Engineer: The target is a DUF2007 domain-containing protein from Desulforamulus: MFCPKCKCEYREGFTVCADCKIQLVDELQEEIPQNKEYIQYVYIMSSLNPGEITFIKSILESENITYYIKGENNLYTPLTEPARVMVSKEQAELVKVLLREL

The starting binder is a nanobody: QVQLVESGGGSVQAGGSLRLSCAASGQTSNLKVAGWFRQAPGKEREGVAALRVSTGRTYYADSVKGRFTVSLDNAKNTVYLQMNSLKPEDTALYYCAALQRSPDGDGRRTVDVYWGQGTQVTVSA

Where does it sit?

Analyst: Mainly on two target helices, one running through G51 to E63, the other through L98 to E101. Binder V33, F37, A97, L99 and V113 surround target F55, while binder R57 and R101 form salt bridges with target E63 and E52. Numbering is sequential along each chain, not by an antibody scheme. Every structure and binding outcome here is a computer prediction, not a measurement. Each design is compared with the template, the best so far.

Engineer: I'm thinking about Y59W/A97W/V111H for the binder. Worth it?

Analyst: Probably not; binding is predicted to fall sharply. In the template, Y59 lies against target I59, E63 and L98, A97 against target F55, and V111 against target N49 and E52. Enlarging all three may crowd the interface, but no reliable pose emerges to show where.

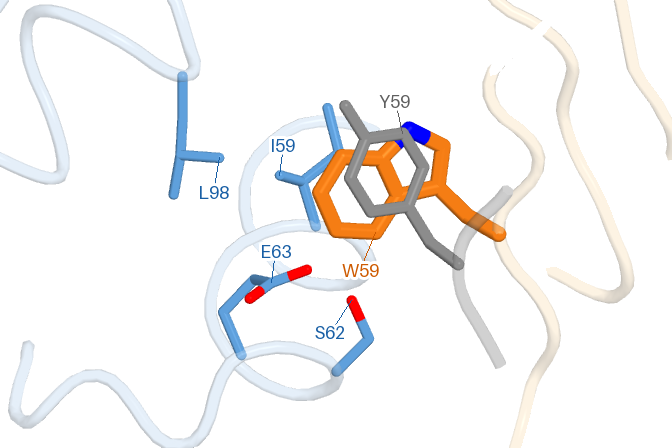
Y59W near target I59, S62, E63 and L98, with the old side chain gray, the new one orange and target residues blue. The close-ups each come from a single predicted structure, whose polar contacts are dashed; the discussion ignores those that don't recur across predictions.

Engineer: Tell me if A34P/G35N compromises binding.

Analyst: Yes, severely, the prediction says, and the binder finds no convincing placement. Both CDR1 residues only graze target F55. Proline restricts the backbone and asparagine adds bulk where glycine has none, so the problem could be the binder's own shape.

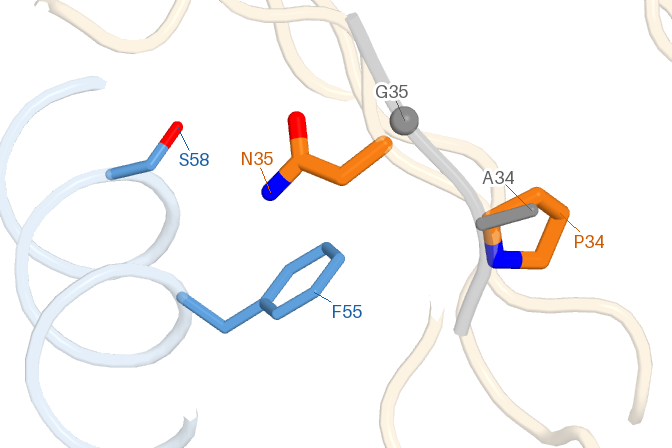
A34P/G35N overlaid on the template's pose, near target F55 and S58.

Engineer: Is the interaction with the target likely to be reinforced by A97I/V111L?

Analyst: No, likely badly undermined, with no dependable pose. These CDR3 positions stay hydrophobic but grow. Both designs enlarging A97 fare poorly, suggesting little room beside target F55, though both also change V111.

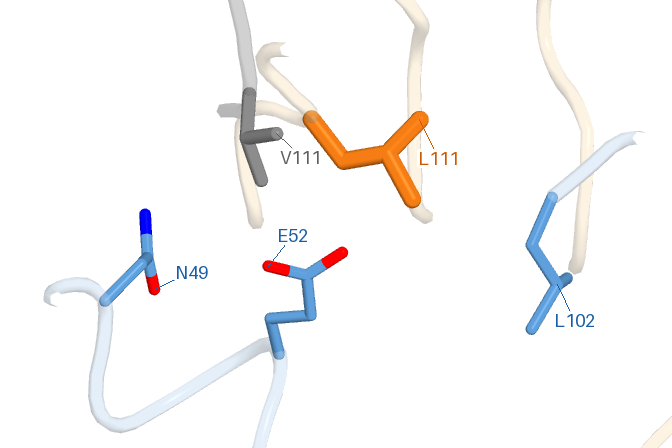
V111L overlaid on the template's pose, near target N49, E52 and L102.

Engineer: Is R52Y/R57E/L99H worth making?

Analyst: Probably not; a large loss of binding is predicted, and the docking is uncertain. In CDR2, R52 hydrogen-bonds to the backbone of target L98 and R100, and R57 pairs with target E63, which glutamate would be expected to repel. Histidine also puts polarity where binder L99 covers target F55.

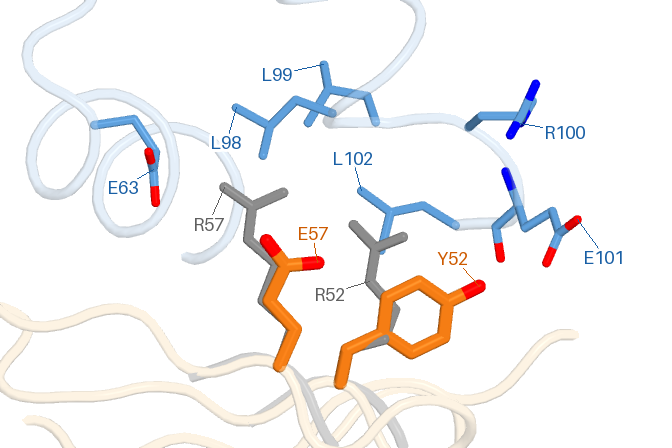
R52Y/R57E overlaid on the template's pose, near target E63 and L98 through L102.

Engineer: Does K32R/R52W compromise binding?

Analyst: It doesn't; it is predicted to strengthen it. Binder K32 hardly reaches the target, whereas R32 hydrogen-bonds to the backbone of target E101. W52 trades the arginine's hydrogen bonds for packing against target I59, E101 and L102, and binder S54 gains a hydrogen bond to E101. A better hold on the target's C-terminal end may explain it. This becomes the template.

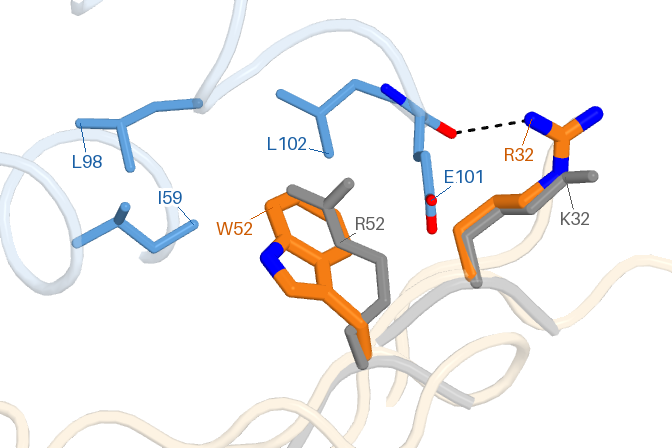
K32R/R52W near target I59, L98, E101 and L102, with the old binder overlaid on the new pose.

Engineer: Is V33A/A34M/D112E likely to reinforce the interaction?

Analyst: Yes, likely reinforced. Binder A33 still rests on target F55, while M34 and E112 remain marginal to target F55 and N49, respectively. The backbone of binder Y60 gains a hydrogen bond to target S62, but the contacts don't really explain the improvement. All three mutations join the template.

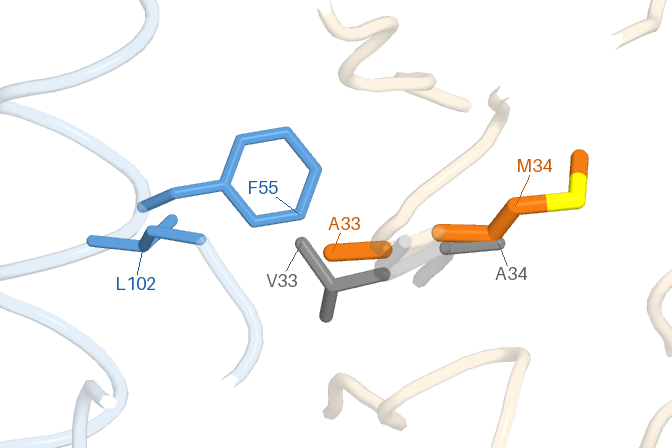
V33A/A34M near target F55 and L102.

Engineer: What about G107D/R109F/V111F? Worth it?

Analyst: Probably not; predicted binding drops steeply, leaving no trustworthy pose. In the template, CDR3 reaches a second patch: G107 and R109 make backbone hydrogen bonds with target R11 and E9, and R109 forms salt bridges with target E9 and E52. Phenylalanine cannot supply that charge, and a second one at 111 adds bulk beside E52.

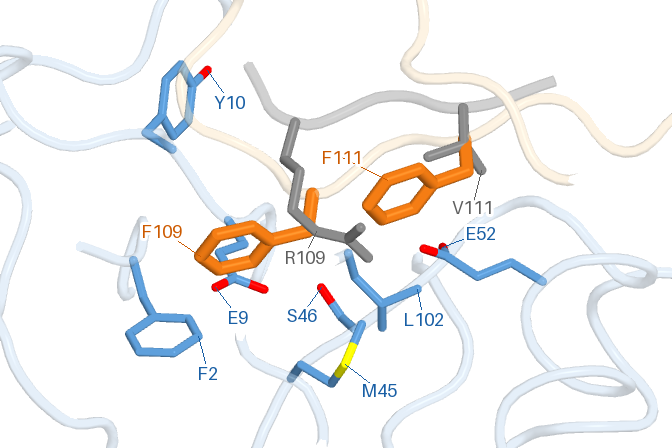
R109F/V111F overlaid on the template's pose, near target E9, M45, S46, E52 and L102.

Engineer: Tell me if G107D/V113A compromises binding.

Analyst: No, predicted binding is about the same, and the template stays. Binder D107 loses the bond to target R11, A113 keeps target G51 but loses F55, and binder R109 gives up target E52. These contacts seem dispensable here, which points to the phenylalanines in the previous design.

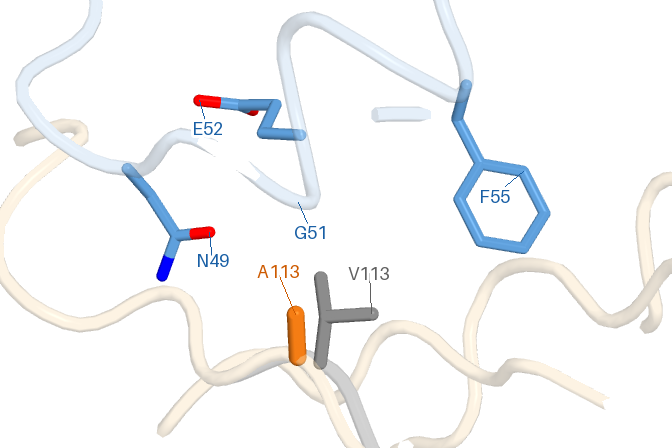
V113A near target N49, G51, E52 and F55.

Engineer: Is the interaction likely to be reinforced by S54D/D106R/V111F?

Analyst: No, likely much weakened. Binder R106 gains a salt bridge with target D19 and F111 reaches target L102, but D54 loses serine's hydrogen bond to target E101, plausibly through repulsion between acids. Binder Y59 and Y60 also let go of target S62. The added contacts apparently don't compensate.

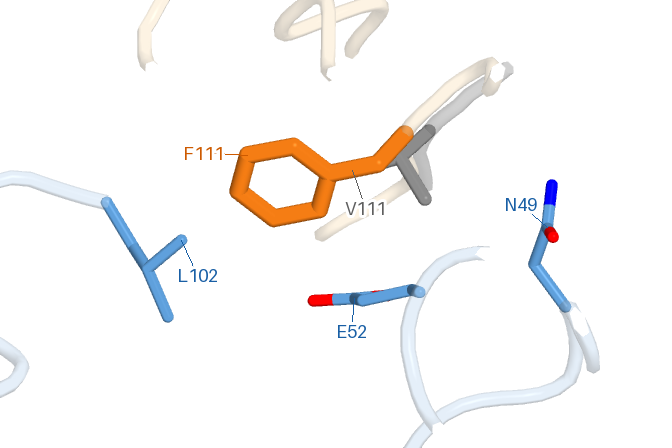
V111F near target N49, E52 and L102.

Engineer: Would A33M/G35M/R101Y be worth it?

Analyst: Probably not; binding is expected to be far weaker, with no credible placement. Two methionines may overfill the space beside target F55. Tyrosine also replaces binder R101, which hydrogen-bonds to the backbone of target L102, albeit near the like-charged target R11.

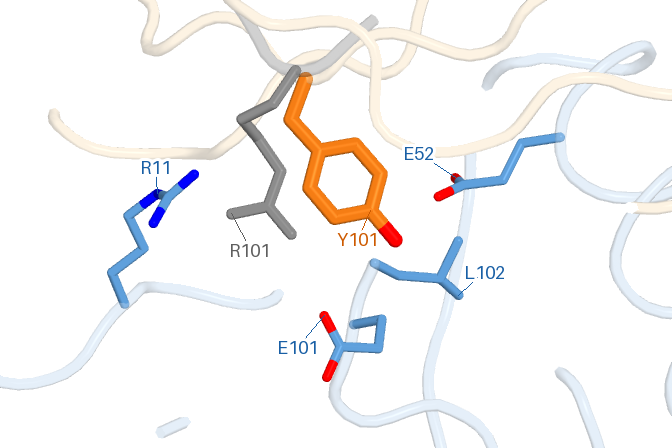
R101Y overlaid on the template's pose, near target R11, E52, E101 and L102.

Engineer: Does G35M/R109K/E112Y compromise binding?

Analyst: Yes, heavily in the prediction, and the pose is unresolved. Lysine keeps binder R109's charge but has fewer hydrogen-bond donors to share among target E9, S46 and E52. Binder E112 is peripheral, while G35M again adds bulk near target F55, so lysine can't be singled out.

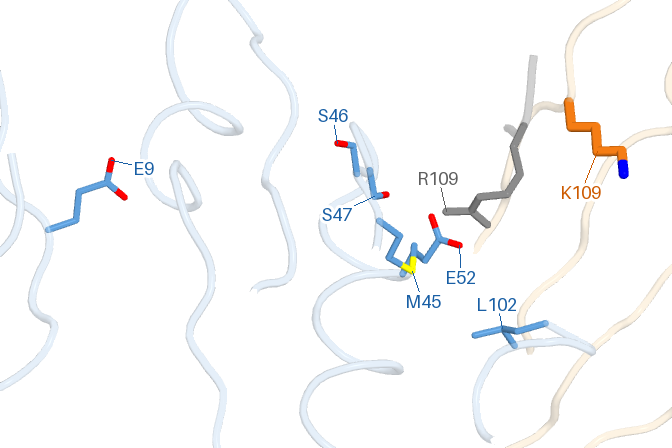
R109K near target E9, S46, E52 and L102.

Engineer: Is Y59G/R101E/D104W likely to reinforce the interaction?

Analyst: No, likely greatly undermined. Glycine removes the binder ring covering target I59, S62, E63 and L98. Neither the new glutamate nor the tryptophan holds a lasting contact, and binder R32 loses its hydrogen bond to target E101. Lost packing along the helices is a plausible contributor.

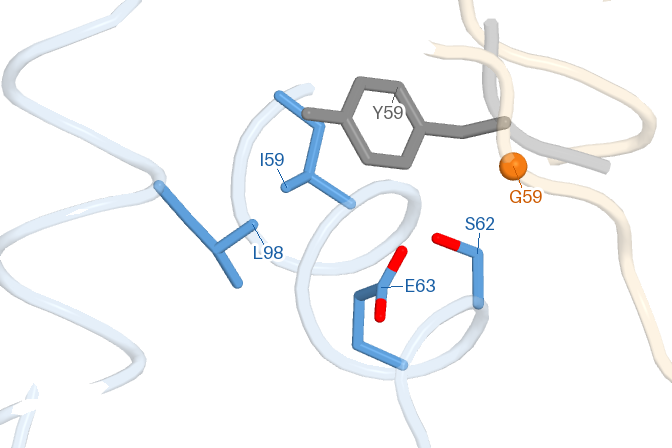
Y59G near target I59, S62, E63 and L98.

Engineer: I'm considering A50S/S54T/R101Y. Worth it?

Analyst: Probably not; a large fall in binding is predicted. Binder S50 still meets target F55, T54 bonds to target E101's backbone, and Y101 swaps its hydrogen bond from target L102 to E52. Binder W52 loses target L99, and binder V113 loses F55. A hydroxyl beside that ring may be costly, but these contacts don't fully explain the drop.

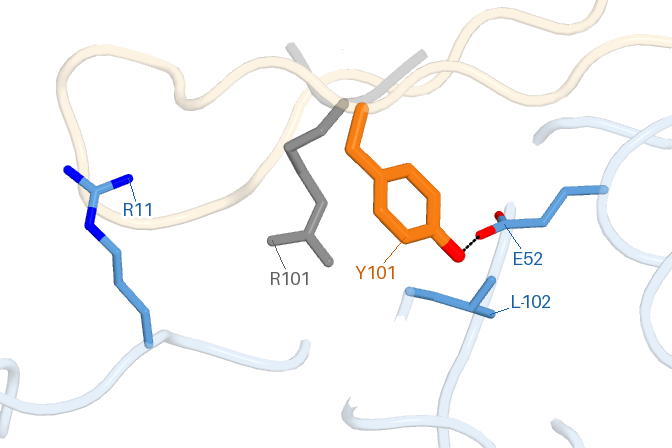
R101Y near target R11, E52 and L102.

Engineer: Tell me if L99N/D106L/E112Y compromises binding.

Analyst: Yes, modelled binding is far worse, with no settled pose. Binder L99 lies against target E52, F55 and L102, a largely nonpolar setting that probably suits asparagine poorly. Binder D106, against target A18, and E112, near target N49, also lose their charges.

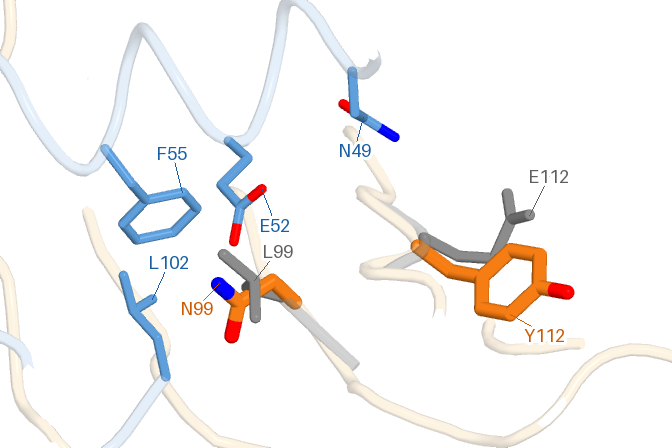
L99N/E112Y overlaid on the template's pose, near target N49, E52, F55 and L102.

Engineer: Is the interaction likely to be reinforced by G107I/V113L?

Analyst: No, likely seriously undermined, and no clear pose results. Branched isoleucine may strain CDR3 near target R11, and leucine may crowd target G51 and F55. Aspartate and alanine are tolerated at these binder positions, suggesting a problem of shape or bulk.

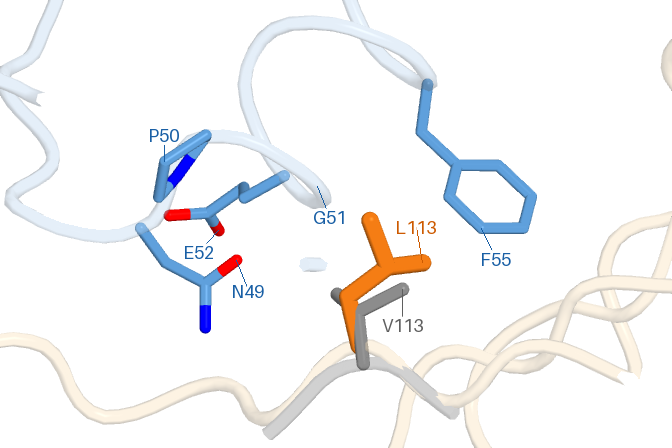
V113L overlaid on the template's pose, near target N49, G51, E52 and F55.

Engineer: How about A50Y/W52R/E112T? Worth it?

Analyst: Probably not; predicted binding falls a long way, without a reliable placement. Binder W52's packing on target I59, L99, E101 and L102 is given up, but the starting design docks with arginine there. With E112 peripheral, tyrosine replacing alanine against target F55 is the likelier obstacle.

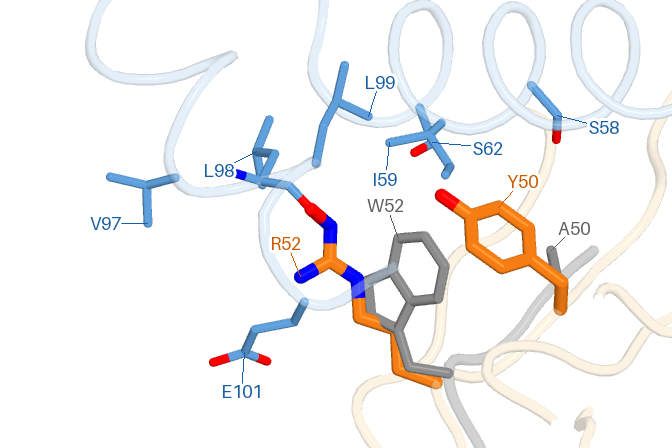
A50Y/W52R near target S58, I59, L98, L99 and E101.

Engineer: Does W52T/R108L/V111R compromise binding?

Analyst: It doesn't; stronger binding is predicted. Binder R111 keeps the backbone hydrogen bond to target N49, adds a salt bridge with target E52 and reaches target L102. T52 sheds most of tryptophan's contacts, and L108 loses target C8, Y10 and D19. Binder T55 now hydrogen-bonds to target E101, and R57 switches to it from target E63. The new charge pairing may outweigh the losses, though no design isolates it. This becomes the template.

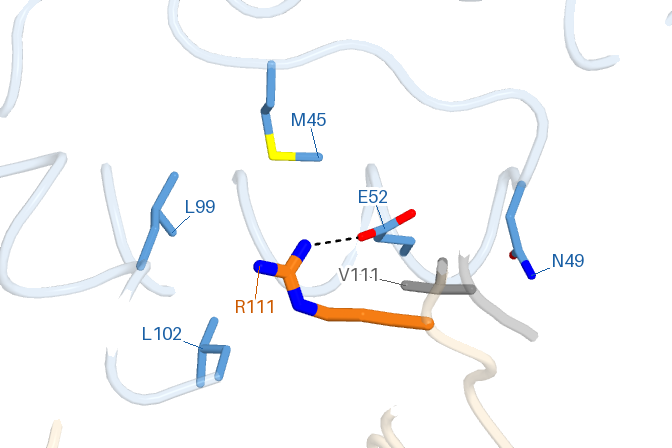
V111R near target M45, N49, E52, L99 and L102.

Engineer: Which design is best overall?

Analyst: That one, predicted to bind far better than the start, with a confidently modelled interface. It carries K32R/V33A/A34M/R52T/R108L/V111R/D112E: QVQLVESGGGSVQAGGSLRLSCAASGQTSNLRAMGWFRQAPGKEREGVAALTVSTGRTYYADSVKGRFTVSLDNAKNTVYLQMNSLKPEDTALYYCAALQRSPDGDGLRTREVYWGQGTQVTVSA

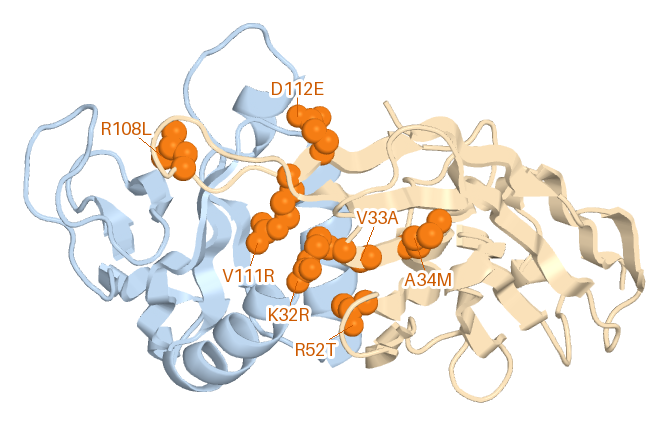
The final complex, with the target pale blue, the binder pale orange and side chains that differ from the start as orange spheres.

Engineer: So what does this target want from a binder?

Analyst: The predictions favor a snug nonpolar cradle for target F55: small residues at binder 33, 35, 50 and 97, with F37, L99 and V113 alongside. They favor keeping the aromatic binder Y59 across target I59, S62, E63 and L98. Around that core they favor positive charges and hydrogen-bond donors: binder R111 for target E52, R32, T55 and R57 for target E101, and R101 for the target's C-terminal backbone. Binder 52 can be large or small depending on its companions, and every design replacing binder R109 fares poorly.

The things to avoid are extra bulk or polarity around target F55, acids facing target E63 or E101, and larger uncharged residues at binder 111. Since the mutations all come in groups, these preferences are inferences from predicted patterns.